# Swapping side chains on a minibinder for a VOC domain-containing protein

The target is a VOC domain-containing protein.

Target sequence: MKIACTHLWVHDQEVALKFWTEKVGMEVREDVSFPEEMGAFRWLTVGPPGQDDVSIVLMAVPGAPVMDESTREQVLDLTAKGFAGTVFLTTDDCQASYEQLSARGVEFTEPPNQMPYGIDSGFRDPSGNSVRLTQRTI

Starting binder: NVKKRKKRMIRYLRRLLRRYGKKDPEAKKEIKKLLKKLEDMDDDDEDDLDEVQKEFWNLLINILANQ

In silico complex, binder last:
């Protein structure tokens, strides 16, 4: 059994794409769009360089009839509040990564800080998903 | 309108059939099943079209995740 991909709910796929690639440094894996006459649909995946066997789907929250409006609004709200998902990233040098990502425009909610498990930092994506960026001691 | 939505979904499914049908016999089977449901559907049955659209969305993401 292997994880092929997992998804993050995103408020805006183009905004999310720019954040995860241009600012965080992930690569686009797949970007497949379908015509407007079908109800616009975009399959958009990203992943870290050198980790080709796992991808993150940057998924728009679907509308009716796939997801009813009340449910869609709840998903958007919980994501914005940081209760939808967390991506856990590791780095060989948390301070260097922090400086690089900050220079690219990432606003860290927690700068690098020493913890028992390593040097840890955190930020949010534009949709409110949480990201932990950790330099492990292990 | 339901009739216009139905025609759009048939066109889309036929495009998916051309793109994925030769390489994936199970995708071909499922796409044809949805086409049959749409062809047999009354032109004014919005509830049935909504259900097929849910089935279609699920089929589409599963095809793409397994490429």

All structures and shifts in binding described here are computer predictions, and none has been checked by experiment.

## L13A/L16I/Q53E

What happens when the binder's L16, resting on the target's F34, and Q53, on the target's P65, change along with L13, which has no lasting contact?

Result: The mutant ranks about level with the start, which remains the working design. I16 and E53 keep the same partners, suggesting some tolerance there, though the binder's L60 loses F34.

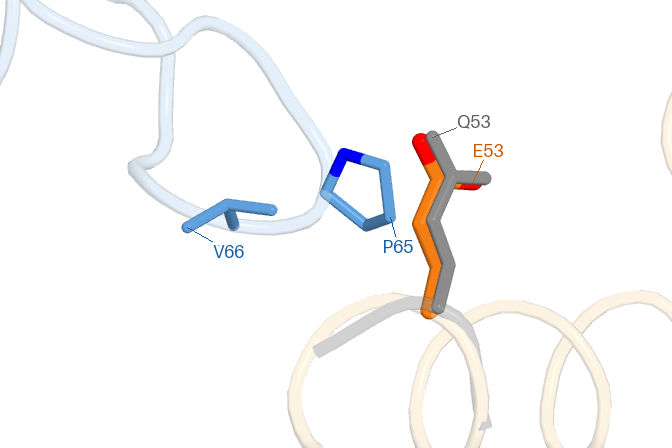
Q53E beside target P65 and V66, with the old side chain gray, the new one orange and target residues blue. Only one of the repeated predictions is pictured each time, with dashes for its possible hydrogen bonds; the discussion ignores those that don't recur across predictions.

## R8S/R19Q/L60A/I61F

In the binder's third helix, L60 lies against target F34 and F41, and I61 against F41 and W43. R8 grazes target E37 and M38, while R19 has no regular partner. How does replacing all four go?

Result: It scores far below the start. A60 and F61 keep their partners, and F61 adds target M59. Alanine probably covers too little of the aromatic patch, or phenylalanine fits it awkwardly.

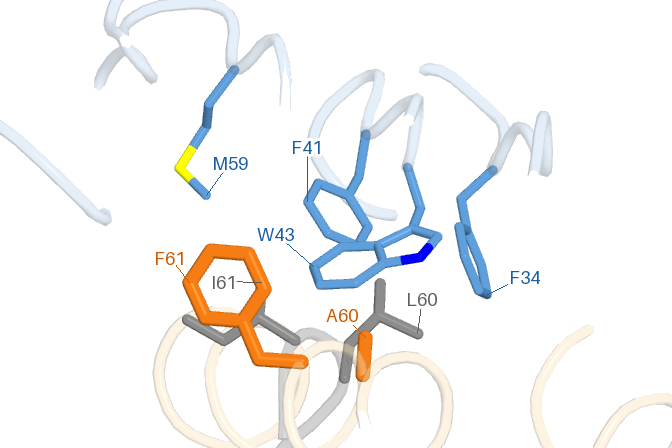
I61F and L60A with target F34, F41, W43 and M59.

## R5L/Y12W/L16M/Q67H

In the first helix, Y12 meets target F34 and M38, and L16 meets F34. R5 and Q67 only brush target P65 and E30, respectively. Is there room for a larger ring at 12 amid these swaps?

Result: The mutant ranks lower. W12 keeps both partners, but L5 and M16 make no stable contact. Leaving F34 less covered may be part of the cost.

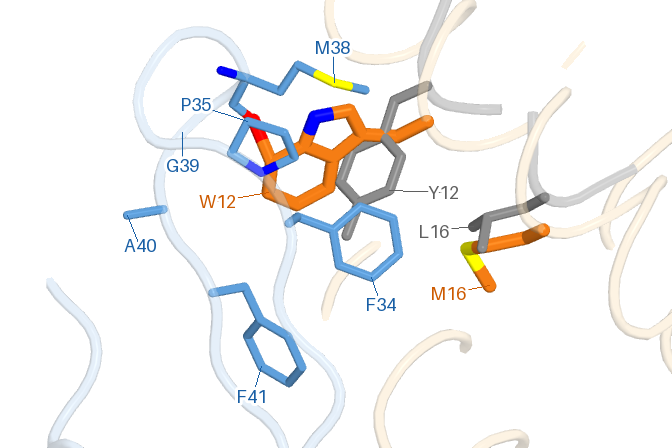
Y12W and L16M near target F34, M38 and F41.

## Y12F/D50N/Q53H/K54R

The binder's D50, Q53 and K54 all lean on P65, in a target loop. What if they change while Y12, on target F34 and M38, loses its hydroxyl?

Result: This mutant comes out ahead in the prediction and becomes the working design. All four positions keep their partners, and R54 adds a hydrogen bond to the P65 backbone. That bond may help, as may a less polar ring at 12, but neither is tested alone.

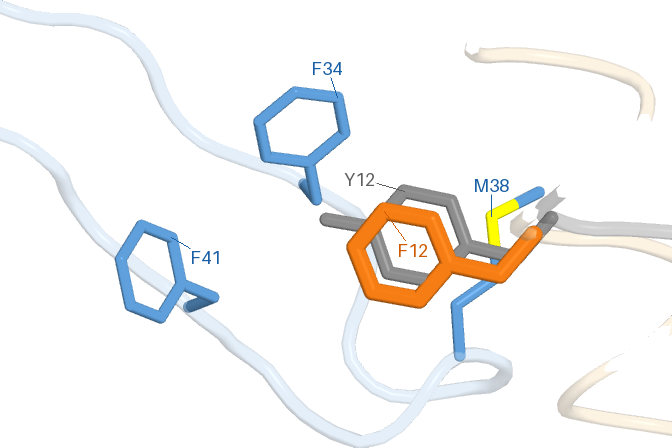
Y12F with target F34, M38 and F41.

## R8Q/R54K/W57M

Can lysine stand in for R54 at target P65, and methionine for W57 against target M59, P62 and V66? R8, which skims target E37, changes too.

Result: It scores below the working design. K54 lacks the backbone hydrogen bond, and M57 touches V66 and F41 but misses M59 and P62. Both arginine's bonding group and a broad ring plausibly suit this loop.

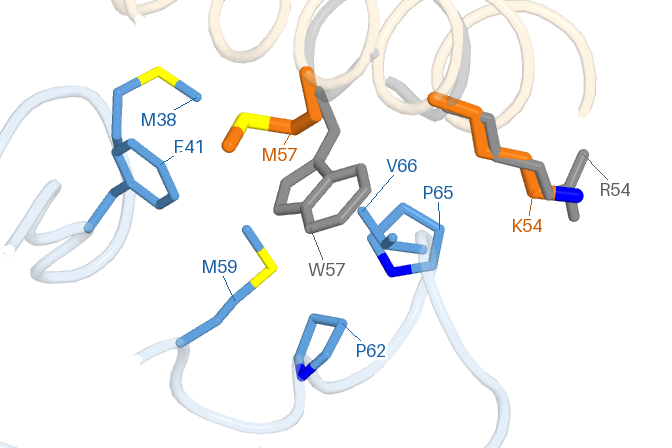
W57M and R54K with target F41, M59, P62, P65 and V66.

## R8H/F12I/R15L/R19V

F12 sits on target F34 and M38, and R15 on M38. R8 just reaches target E37, and R19 grazes V32 and F34. How does the first helix fare without these three arginines and the ring?

Result: The mutant ranks lower, although H8 hydrogen-bonds to the E37 backbone, I12 keeps its partners and L15 moves onto F34. Shedding positive charge near the target's acidic E36 and E37 may outweigh the gain.

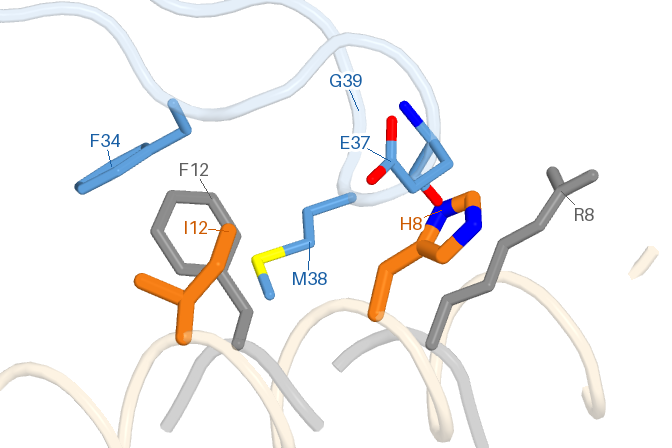
F12I and R8H with target F34, E37, M38 and G39.

## R8Y/F12R/A65L

What does a charge do in place of F12, against target F34 and M38? Alongside it, R8, near target E37, becomes aromatic, and the binder's A65, on target W43, grows.

Result: It falls far behind in the prediction, and the binder shifts position. R12 hydrogen-bonds to the backbone of target M38, G39 and A40, and Y8 reaches P65, while N50 and H53 leave P65 and R54 loses its bond. Arginine seems a poor match for the greasy site at 12.

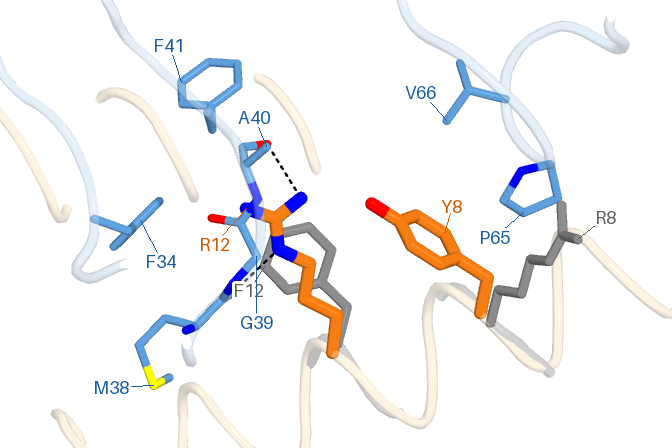
F12R and R8Y, with the old binder laid onto the new pose, near target F34, M38, G39, A40 and P65.

## L16F/R54W/L60Q

L16 touches target F34, R54 bonds to target P65, and L60 rests on target F41. What do two aromatics and a polar amide make of these sites?

Result: The mutant scores far below the working design. F16 stays on F34, but W54 trades the hydrogen bond for contact with target V66. Q60 puts a polar group against F41, which is probably also costly.

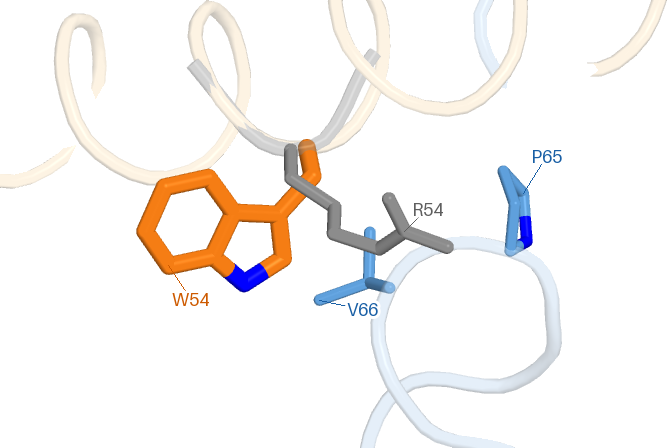
R54W beside target P65 and V66.

## F12L/H53L/R54I/L64V

Can aliphatic side chains serve throughout? F12 covers target F34 and M38, H53 and R54 hold target P65, and L64 lies on target F41 and W43.

Result: It ranks far lower, with no reliable binding position, so contacts cannot explain the drop. Chemically, isoleucine cannot supply R54's hydrogen bond, and valine has less reach than leucine.

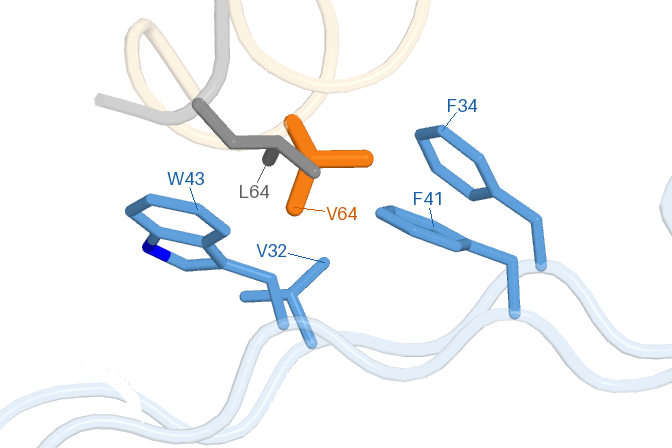
L64V with target V32, F34, F41 and W43.

## R8I/R15K/L60V/I61E

How does an acid fare replacing I61, on target F41 and W43? L60, on F41, also shortens, while R8 and R15, near target E37 and M38 respectively, change.

Result: The mutant comes out far behind in the prediction. K15 forms salt bridges with target E36 and E37, but E61 loses F41, N50 and H53 leave target P65, and R54's bond disappears. Burying a charge against W43 and M59 is a likely penalty.

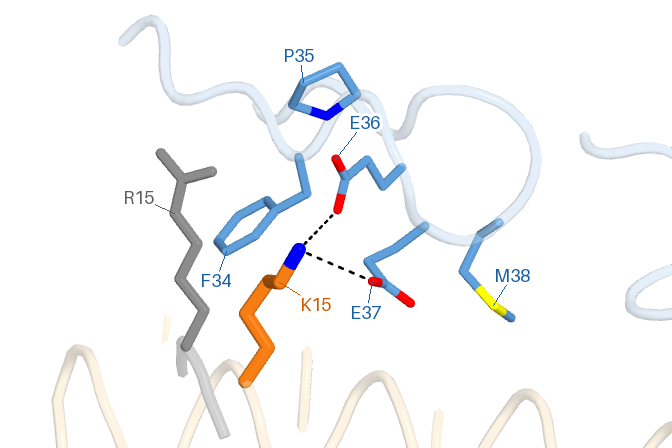
R15K with target F34, E36, E37 and M38.

## N50F/R54K/L60Y/A65V

N50 and R54 meet target P65, L60 meets target F41, and the binder's A65 meets target W43. Will these sites take more bulk, together with lysine at 54?

Result: It scores far below the working design and has no dependable docked structure. Crowding is possible, but there are no contacts to confirm it.

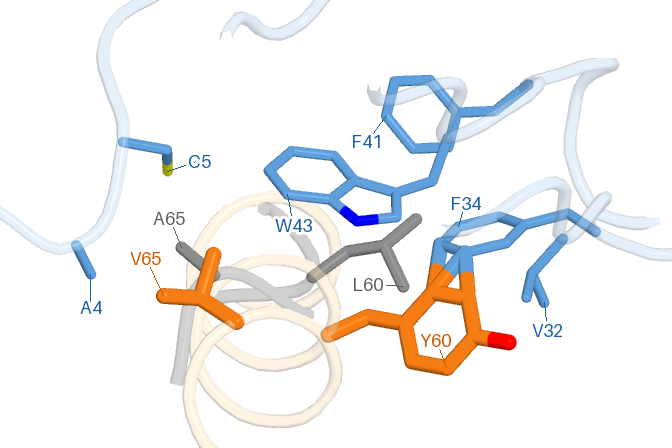
L60Y and A65V with target V32, F34, F41 and W43.

## N50V/H53F/L60F

With R54 retained, what if the polar N50 and H53, on target P65, turn hydrophobic and L60, on target F41, becomes a ring?

Result: Again the mutant ranks far lower, with no trustworthy placement. The cause is unresolved, though this and the previous mutant both put an aromatic at 60.

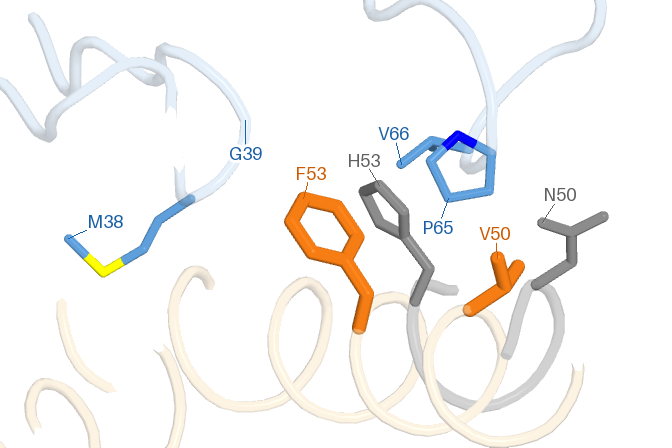
H53F and N50V with target M38, G39, P65 and V66.

## R5E/R8S/Y20F/I61T

R5, R8 and Y20 make only glancing contact with target P65, E37 and V32, respectively. What follows when they change along with I61, on target F41 and W43?

Result: The mutant lands behind in the prediction. E5 and F20 lose their light contacts. T61 keeps both aromatics but, being smaller and polar, probably covers them less well.

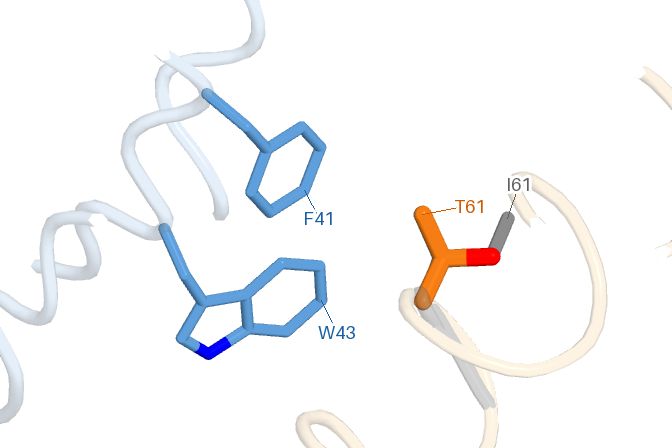
I61T with target F41 and W43.

## R8M/L64T/Q67K

How about threonine for L64, on target F41 and W43, with swaps at R8 and Q67, which skim target E37 and E30?

Result: It scores far below the working design. T64 keeps W43 and picks up target V32 and F34, but loses F41. A short polar side chain likely fills this hydrophobic site poorly.

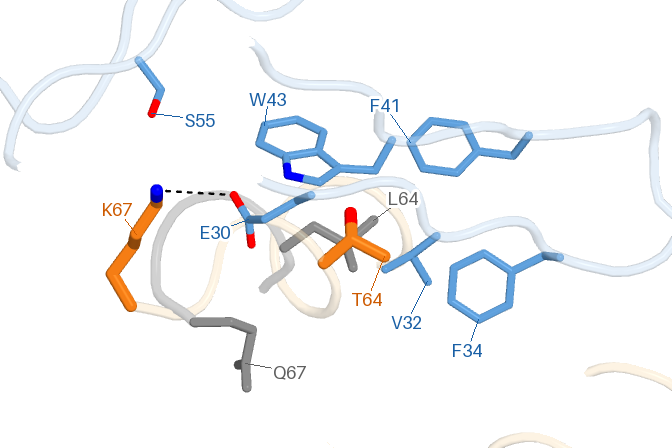
L64T and Q67K with target E30, V32, F34, F41 and W43.

## R11E/N50L/W57N

W57 spans target M59, P62 and V66, N50 touches target P65, and R11 grazes target E37. What comes of a small amide at 57, leucine at 50 and a reversed charge at 11?

Result: This mutant ranks far lower. N57 keeps only V66, R54's hydrogen bond goes, and E11 leaves E37, perhaps repelled. The ring at 57 may help seat the helix against the loop.

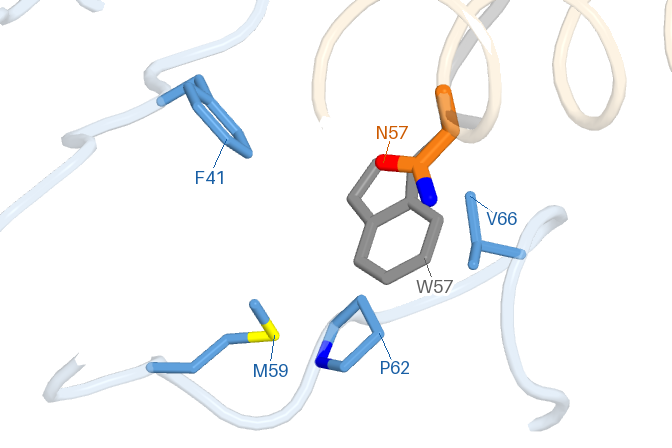
W57N with target F41, M59, P62 and V66.

## R11F/L16Y/I61L

Does it matter if I61, on target F41 and W43, becomes its isomer, while R11, near target E37, and L16, on target F34, turn aromatic?

Result: The mutant scores far below the working design, yet all three positions keep their partners. The contacts offer no clear explanation.

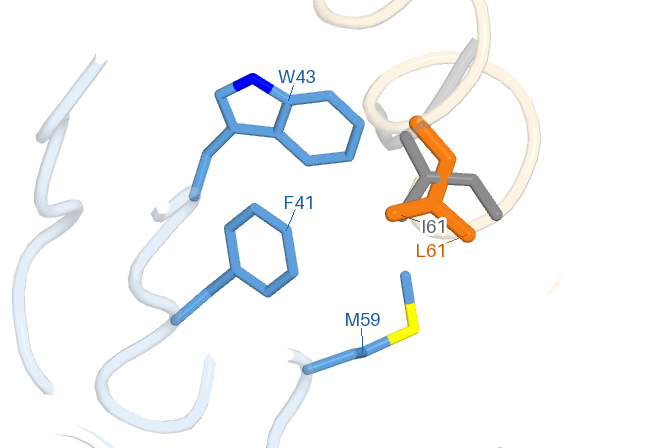
I61L with target F41, W43 and M59.

## F12L/F56I/W57Y

F12 lies on target F34 and M38, W57 on target M59, P62 and V66, and F56 has no consistent partner. What happens when all three shrink?

Result: It ranks higher and becomes the working design. L12 adds target E37, and Y57 exchanges M59 for F41. The binder's L60 gains target M38, and L64 gains V32. Smaller side chains may let the helices settle closer, though no single swap can be credited. F12L also appeared in a mutant that ranked far lower, so its companions matter.

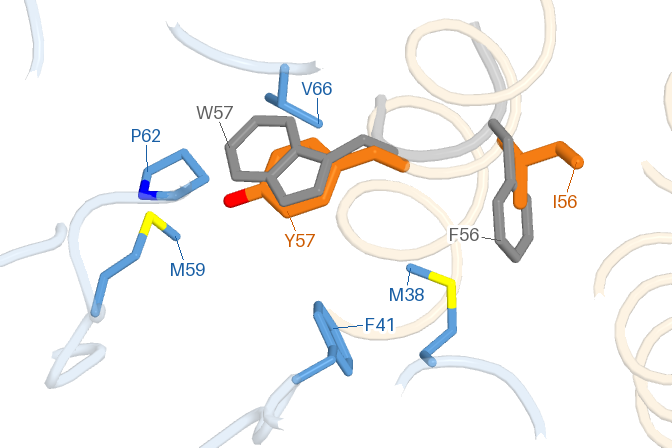
W57Y and F56I with target M38, F41, M59, P62 and V66.

## R54A/L60V/L64I

R54 holds target P65 and V66, L60 touches target F34, M38 and F41, and L64 touches V32, F41 and W43. How do alanine and two beta-branched side chains compare?

Result: The mutant scores below the working design. A54 loses the hydrogen bond and hardly reaches the loop, and V60 loses F34, while I64 keeps its partners. Reduced reach is the likely cost.

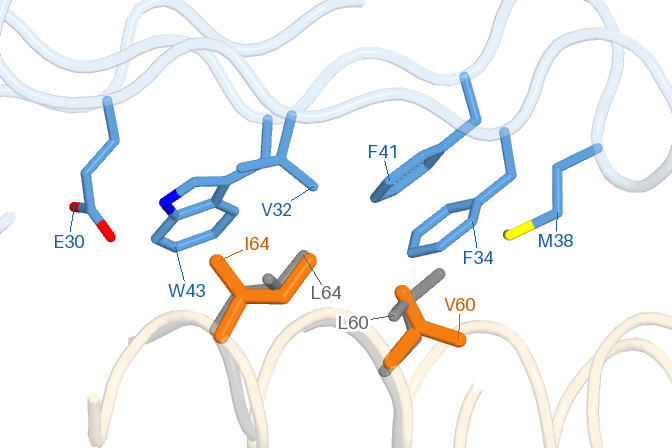
L64I and L60V with target V32, F34, M38, F41 and W43.

## The final design

The best design carries Y12L/D50N/Q53H/K54R/F56I/W57Y. It ranks far higher than the start, with a confidently predicted interface.

Final binder: NVKKRKKRMIRLLRRLLRRYGKKDPEAKKEIKKLLKKLEDMDDDDEDDLNEVHREIYNLLINILANQ

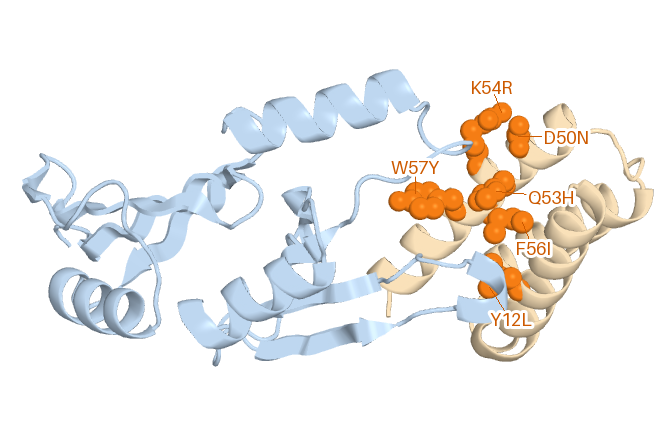
The final complex, with the target pale blue, the binder pale orange and side chains that differ from the start as orange spheres.

## What this target wants

The predictions favor aliphatic side chains over the target's hydrophobic patch of V32, F34, M38, F41 and W43. The binder's L60, I61 and L64 cover it from the third helix, with the small A65 at its edge, while L12 and L16 meet F34 from the first. Every mutant altering 60, 61 or 64 ranks lower, even with conservative swaps.

At the target's P62–V66 loop, they favor an aromatic at binder position 57, tyrosine in the best design, and arginine at 54 to hydrogen-bond to the P65 backbone, with polar N50 and H53 alongside. The binder's R11 and R15 suit the acidic edge, forming modelled salt bridges with target E36 and E37.

The predictions argue against charged or polar groups on the hydrophobic patch, rings or shorter side chains at 60, and giving up R54 or the ring at 57. Since the swaps always come in groups, these preferences are inferences from patterns across mutants.